Substitutions in a minibinder against a carboxymuconolactone decarboxylase family protein

The starting design was a helical minibinder of 73 residues that lay against its target, a carboxymuconolactone decarboxylase family protein from Amycolatopsis, by its second and third helices. All structures and binding outcomes here were computed, not measured.

Target sequence: MSQRISLNRRAPGLLKQLIELNNSIKKVAAEAGLDQRLLELLKIRTSQLNGCAFCLDMHVREAMESGETHKRIYLLSAWRDANVYTDQERSALALADAMTRLSETQDVADEVYEEALAHLTEDQYTAVGWAVTVMNAFNRLNVTSHTPVPE

Starting design: QHDSSILFILALLERFLRDDDNFDDDDIDELVEALFKLADDTDDEEAAAYIDYIVFMFWMMYDDDYFRRRRRQ

Here is the predicted structure of the unmutated complex.
């Protein structure tokens, strides 16, 4: 894999601001009563869809440290067919998938939106939407830059 | 050389985490800029990967209370 200019290393101030936004979103989610394990699950799933190895390595490690199980992680790529997620988790995963695939579908279907609000409060839905948005931004920065995975 | 780069990174992090009450956001920003310059300049790809990871993890764990709690009282 070829080395590239790192968008992160070239603009550390911009990276800092994006990470501060991520930290603010974690506080918004906590205040809304959203399970932090769900946020990590969404970050892993978004990173799978975008193929970001650096982000996957980081967020799988963080999820495991927060008590996530190996089974729920390795079934996540097939979450629609798996019976190990709650209805709330499934509705948030559907939203994350739709938001991440915007360039392919150019839509977040009404059914996805409605199902999310059937299982998330408005504040929780807002936190999920912002978390997935920022995770997509990190994925773009790291995949574009060929950010290496540490051993 | 490989071990030397890792030891330098650990020494910078240790200094940062143990510094007295005068370590502020500008000092952290200078540390990150120095680490990223090291990552760009080194031939040690493993050290560079650890620098990228450590900066992410550090800032993701950061809040104003973190520095207050780490100061000796």

On binder helix 2, Asp29 and Asp40 formed salt bridges with target Lys16 and Arg9, and Phe36 rested on target Arg9, Pro12 and Leu15. Helix 3 ran from the target's C-terminal loop (Thr147 to Glu151) across a hydrophobic surface formed by target Leu15, Ile19, Phe54 and Met58. Each design was made from, and compared with, the best one so far, termed the baseline.

1. For Tyr53 to Thr, the predicted change in binding was a decrease. The tyrosine, on helix 3, had packed against target Phe54, Met58 and Pro150 and hydrogen bonded to target Arg61. Threonine gained a hydrogen bond to the backbone of target Pro148 but reached neither Met58 nor Arg61, and the binder shifted. The large ring probably spanned a gap that a short side chain could not.

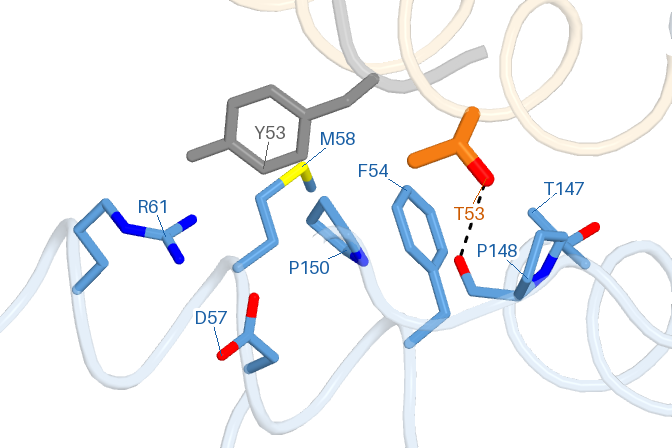
Binder Tyr53 to Thr near target Phe54, Met58, Arg61 and Pro150, with the old side chain gray, the new one orange and target residues blue. These views use one predicted model apiece and draw its polar contacts as dashes; the text counts only contacts that most of the models share.

2. Asp29 to Trp, Asp40 to Ser, Met57 to Ile and Tyr62 to Thr gave a worse predicted binder. It could not be placed reliably on the target, so its contacts were unknown. Removing the helix 2 carboxylates that had paired with target Lys16 and Arg9 was a plausible cause, although no substitution was isolated.

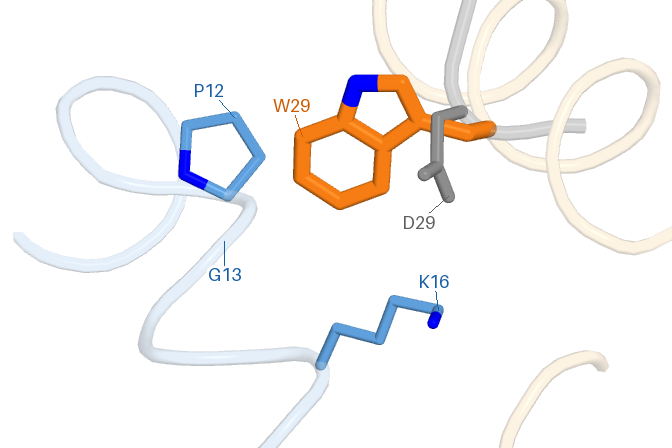
Binder Asp29 to Trp near target Pro12, Gly13 and Lys16.

3. Here Glu46 to Gln raised predicted binding. The glutamate, early in helix 3, had sat close to the like charge of target Glu151. Glutamine hydrogen bonded to the backbone of target Val149 and Glu151 and lay against target Pro150 and Glu151. A neutral amide of the same size presumably relieved the repulsion while supplying a hydrogen-bond donor. Although binder Tyr53 lost its bond to target Arg61, this design became the baseline.

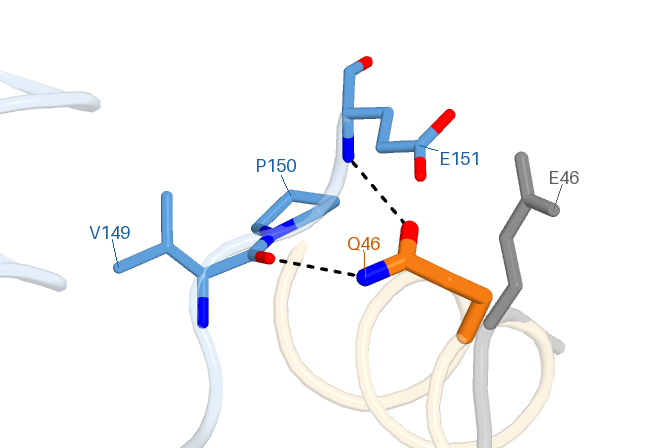
Binder Glu46 to Gln beside target Val149, Pro150 and Glu151.

4. For Gln46 to Phe, Ala49 to Glu, Tyr50 to Phe and Met57 to Phe, the predicted change was a large decrease. No dependable binding position emerged. Phenylalanine could not make the side-chain hydrogen bonds of Gln46, and glutamate may have been too large and polar where Ala49 had met target Pro148 and Pro150.

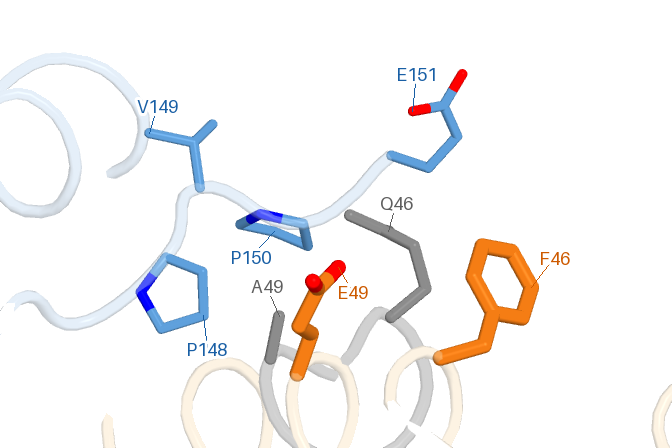
Binder Ala49 to Glu and Gln46 to Phe beside target Pro148 to Glu151.

5. Ala48 to Arg gave essentially no change in predicted binding. The alanine, on helix 3, had only grazed target Arg9. Arginine reached target Gln3 and hydrogen bonded to it, but also brought a positive charge near Arg9, and the two effects may have cancelled. The baseline was kept.

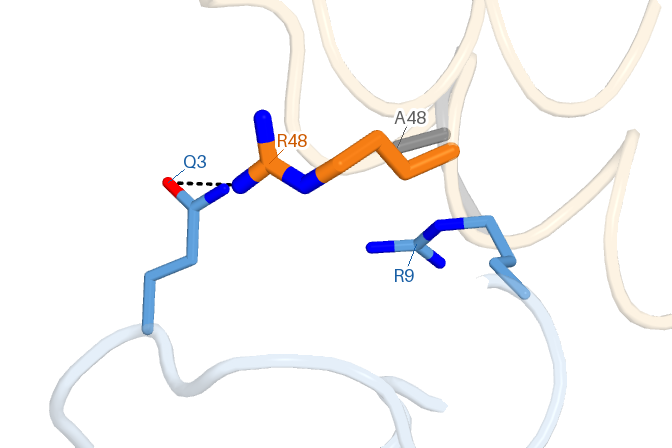
Binder Ala48 to Arg near target Gln3 and Arg9.

6. Here Ile28 to Phe, Met57 to Lys, Trp59 to Met and Met60 to Glu raised predicted binding. Phe28 reached target Lys16, where isoleucine had made no lasting contact. Lys57 replaced packing on target Met58 and Glu62 with a salt bridge to Glu62. Met59 covered target Pro12, Leu15, Lys16 and Ile19 as tryptophan had, while the backbone hydrogen bond to target Asn23 passed to Glu60, which also lay on target Ile19. The new charge pair may have helped, despite Glu60 also being near target Glu62, but credit could not be assigned. All four substitutions entered the baseline.

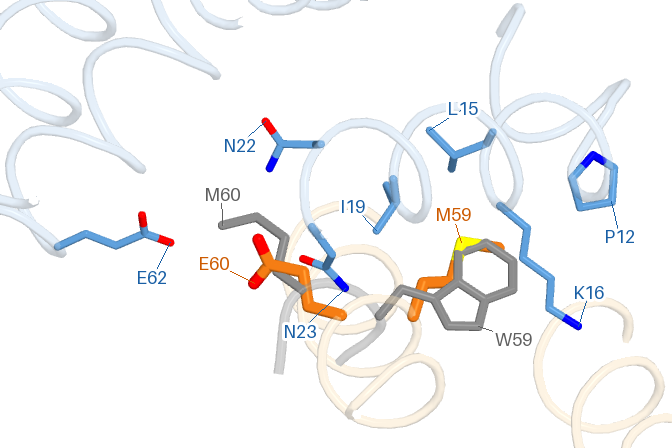
Binder Trp59 to Met and Met60 to Glu near target Leu15, Lys16, Ile19, Asn23 and Glu62.

7. For Asp63 to Leu, the predicted change in binding was negligible. The aspartate, further along helix 3, had hydrogen bonded to target Asn23 while lying near the like charge of target Glu20. Leucine gave up both for packing on target Lys16, Ile19 and Glu20, and binder Phe28 lost touch with Lys16. The exchange appeared even, and Asp63 stayed.

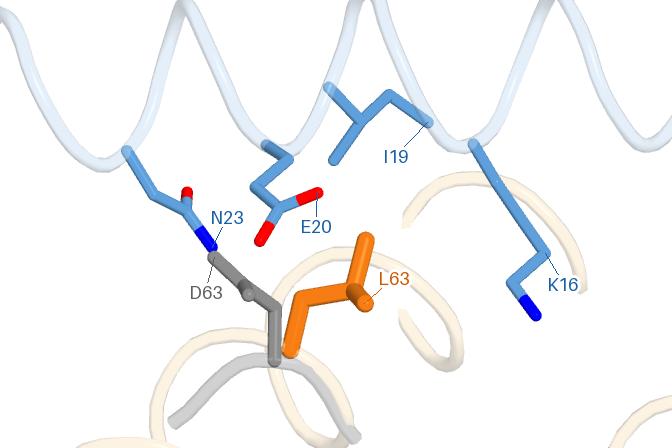
Binder Asp63 to Leu near target Lys16, Ile19, Glu20 and Asn23.

8. Glu45 to Trp, Ala48 to Glu, Glu60 to Phe and Asp63 to Thr gave a worse predicted binder. Glu48 gained a salt bridge with target Arg9, and Phe60 and Thr63 retained the hydrogen bonds to target Asn23. However, Trp45 lay on target Glu151 instead of Pro148, and binder Gln46 lost its contacts with target Val149 and Pro150. The disturbance at this loop may have outweighed the added charge pair.

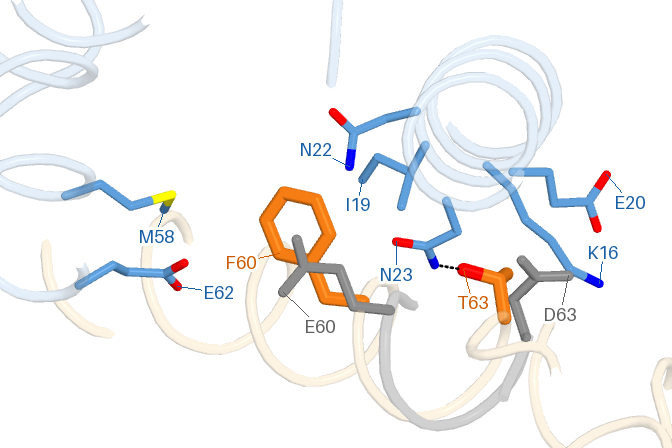
Binder Glu60 to Phe and Asp63 to Thr near target Lys16, Ile19, Glu20 and Asn23.

9. Here Phe36 to Glu, Ala49 to Gly, Tyr50 to Met and Met59 to Leu sharply lowered predicted binding. Neither Glu36 nor Leu59 reached target Pro12, which both earlier side chains had covered. Gly49 only brushed target Pro148 and Pro150, Met50 lacked the tyrosine's contacts with target Glu151, and binder Gln46 again lost target Val149 and Pro150. Packing thus thinned in two regions, and glycine may also have destabilized helix 3.

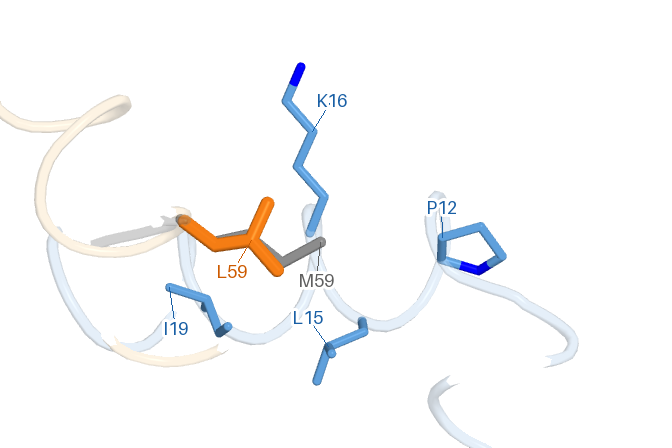
Binder Met59 to Leu near target Pro12, Leu15, Lys16 and Ile19.

10. For Phe36 to Trp, Glu45 to Val, Ala49 to Ser and Glu60 to Met, the predicted change was a large decrease. Trp36 added target Asn8 and Leu15 to its partners, and the other three kept their predecessors' packing. Binder Gln46 once more lost target Val149 and Pro150, and binder Phe28 lost target Lys16, but the contacts did not explain the size of the drop.

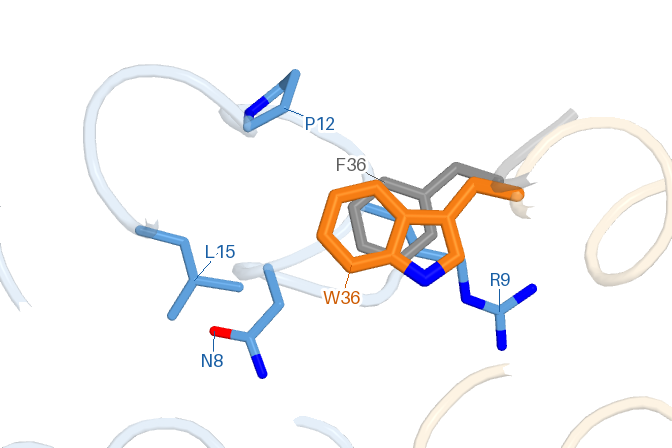
Binder Phe36 to Trp near target Asn8, Arg9, Pro12 and Leu15.

11. Phe36 to Pro, Gln46 to Lys, Asp52 to Ser and Phe56 to Met gave a much worse predicted binder. Its placement on the target was uncertain. Proline may have distorted helix 2, and serine lacked the charge with which Asp52 had paired with target Arg9. The amide at the target's loop and the ring on target Ile19, Met58 and Phe138 were also gone, so no single cause stood out.

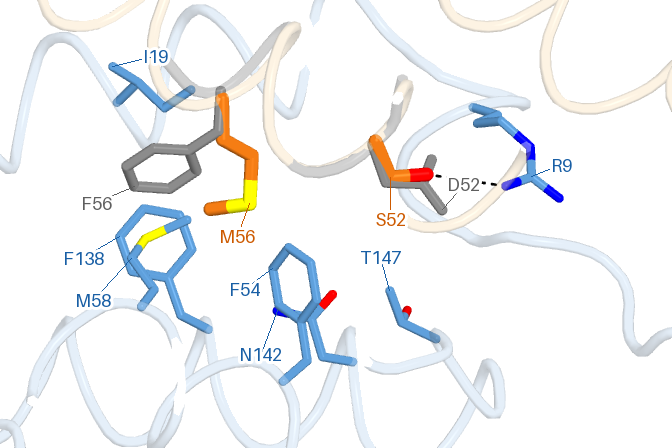
Binder Phe56 to Met and Asp52 to Ser near target Arg9, Ile19, Phe54, Met58 and Phe138.

12. Here Asp29 to Lys, Asp52 to His, Phe56 to Tyr and Lys57 to Gly sharply lowered predicted binding. The salt bridges to target Lys16, Arg9 and Glu62 from positions 29, 52 and 57 disappeared, and the binder shifted. Tyr56 gained a hydrogen bond to target Asn22, and His52 packed against target Asn8, Arg9 and Leu15, but these apparently could not replace the charge pairs.

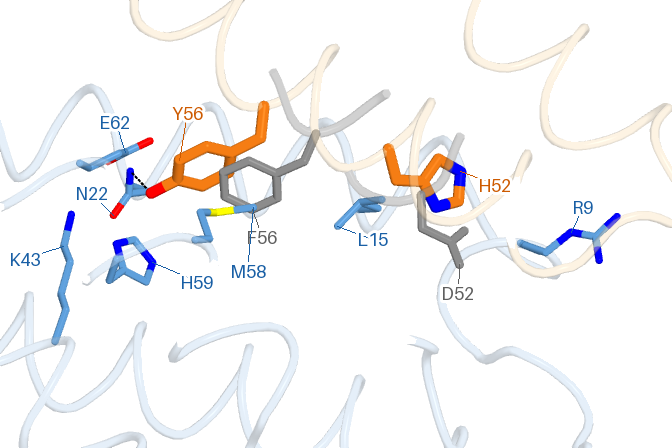
Binder Phe56 to Tyr and Asp52 to His near target Arg9, Leu15, Asn22, Met58 and His59.

13. For Glu45 to Gly, Asp52 to Trp, Phe56 to Val and Asp65 to Pro, the predicted change was a large decrease. Trp52 spread from target Ser6 to Pro148 but had no charge to offer target Arg9, which gained a salt bridge with binder Glu33. Val56 touched target Phe54 and Met58 but fell short of Ile19, and Gly45 lost target Pro148. Pro65 made no steady contact, though it and the glycine may have weakened helix 3.

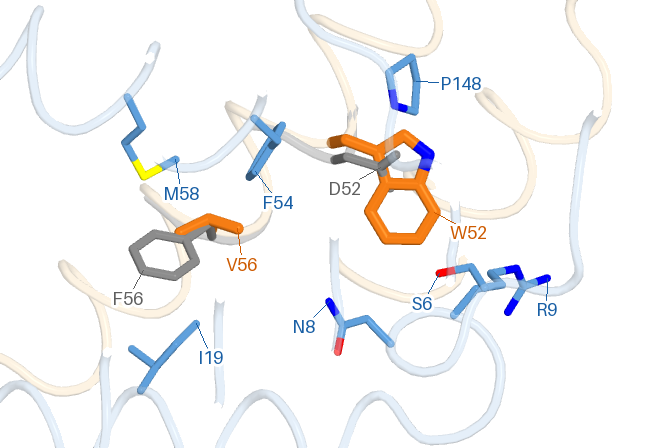
Binder Asp52 to Trp and Phe56 to Val near target Ser6, Arg9, Ile19, Phe54 and Met58.

14. Ser4 to Glu, Leu7 to Ala, Ala48 to Arg and Phe56 to Ile gave a better predicted binder. The helix 1 positions stayed clear of the target, and Arg48 repeated the contacts that had made no difference in design 5. Ile56 exchanged target Phe138 for Phe54 while keeping target Ile19 and Met58. A closer hydrophobic fit was therefore a likely explanation, though indirect effects from helix 1 could not be excluded. All four were carried into the baseline.

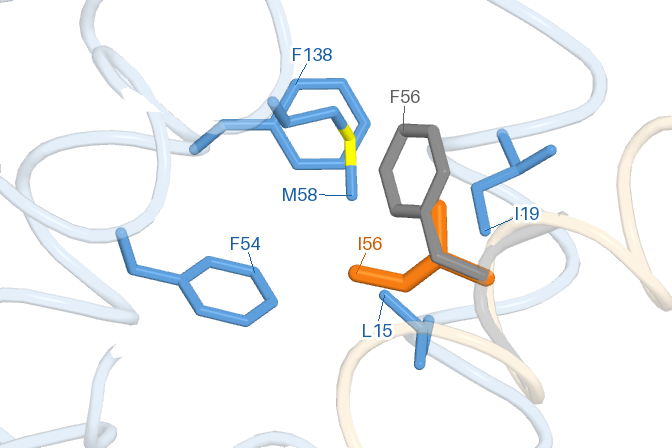
Binder Phe56 to Ile among target Leu15, Ile19, Phe54, Met58 and Phe138.

15. Here Asp64 to Leu kept predicted binding steady. Leucine packed against target Asn23, which the aspartate had scarcely reached. A nonpolar contact with a polar residue at the rim probably offered little, and it was not retained.

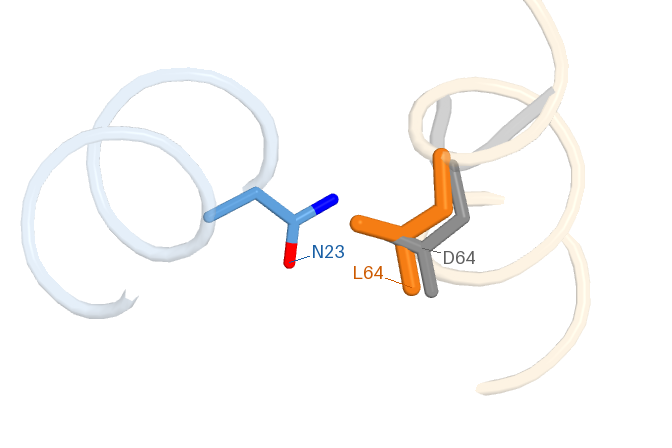
Binder Asp64 to Leu beside target Asn23.

16. For Phe67 to Gln, the predicted change in binding was negligible. Glutamine, late in helix 3, lay against target Lys27 where the ring had made only glancing contact, while binder Arg71 came near the same positive charge. This end of the helix seemed to contribute little, and the baseline stood.

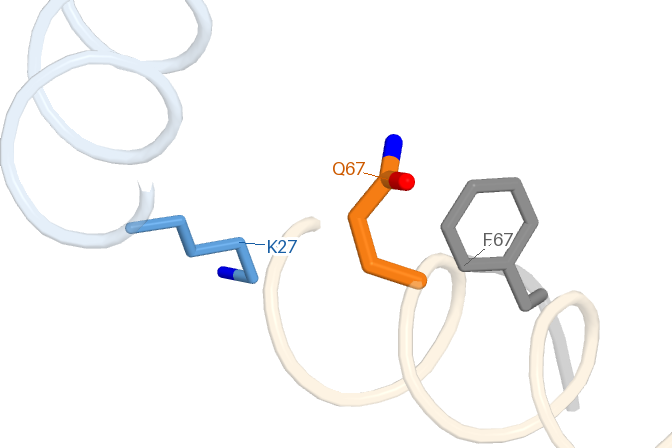
Binder Phe67 to Gln beside target Lys27.

17. Asp29 to Asn, Asp52 to Phe, Lys57 to Phe and Phe67 to Asn gave a much worse predicted binder. As in design 12, the salt bridges to target Lys16, Arg9 and Glu62 were lost together. Phe52 still packed against target Phe54 and Thr147, but Phe57 found no steady partner, and Asn29 and Asn67 hardly met the target. Neutral side chains apparently could not stand in for the charges.

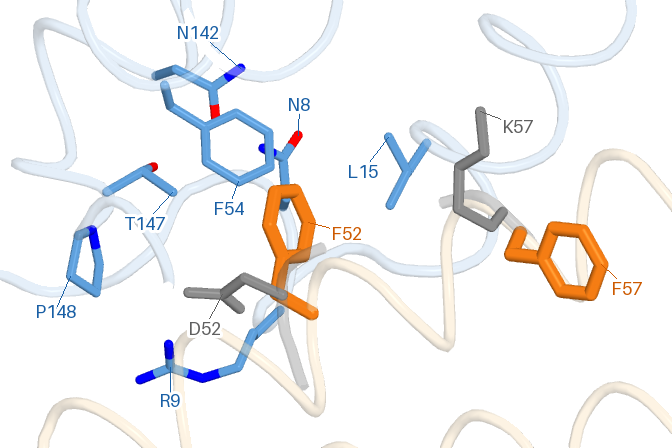
Binder Asp52 to Phe and Lys57 to Phe, shown with target Asn8, Arg9, Phe54 and Thr147.

Design 14 was the best overall. It combined the substitutions of designs 3, 6 and 14, had a confidently modelled interface, and was predicted to bind far better than the starting design.

Final design: QHDESIAFILALLERFLRDDDNFDDDDFDELVEALFKLADDTDDEQARAYIDYIVIKFMEMYDDDYFRRRRRQ

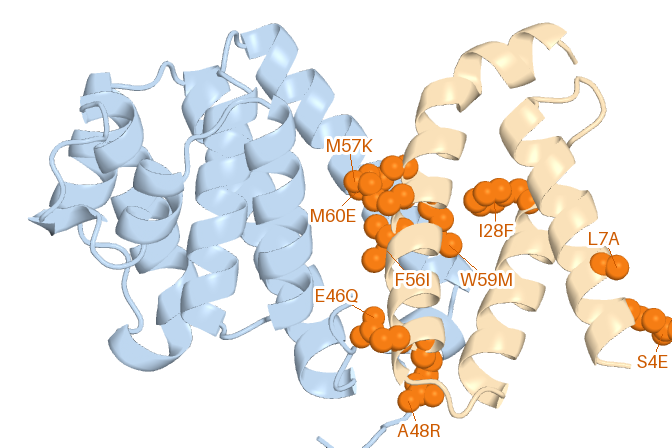
The final complex, with the target pale blue, the binder pale orange and side chains that differ from the start as orange spheres.

The predictions favored a hydrophobic center flanked by complementary charges. In the binder, the center comprised a large aromatic at position 53 across target Phe54, Met58 and Pro150, isoleucine at 56 on target Ile19, Phe54 and Met58, and Phe36 and Met59 around target Pro12. The flanking charges were aspartates at 29, 40 and 52 for target Lys16 and Arg9, and lysine at 57 for target Glu62. The target's C-terminal loop was best met by a neutral amide at 46 and alanine at 49. Only the preferences at 46 and 53 were tested singly, and the rest were inferred from combined substitutions.

The predictions argued against an acid at binder position 46, shortening Tyr53 to threonine, trading salt bridges for bulk, and probably glycine or proline within the contacting helices. Single substitutions that added contacts at the rim, at binder positions 48, 63, 64 and 67, left predicted binding about the same.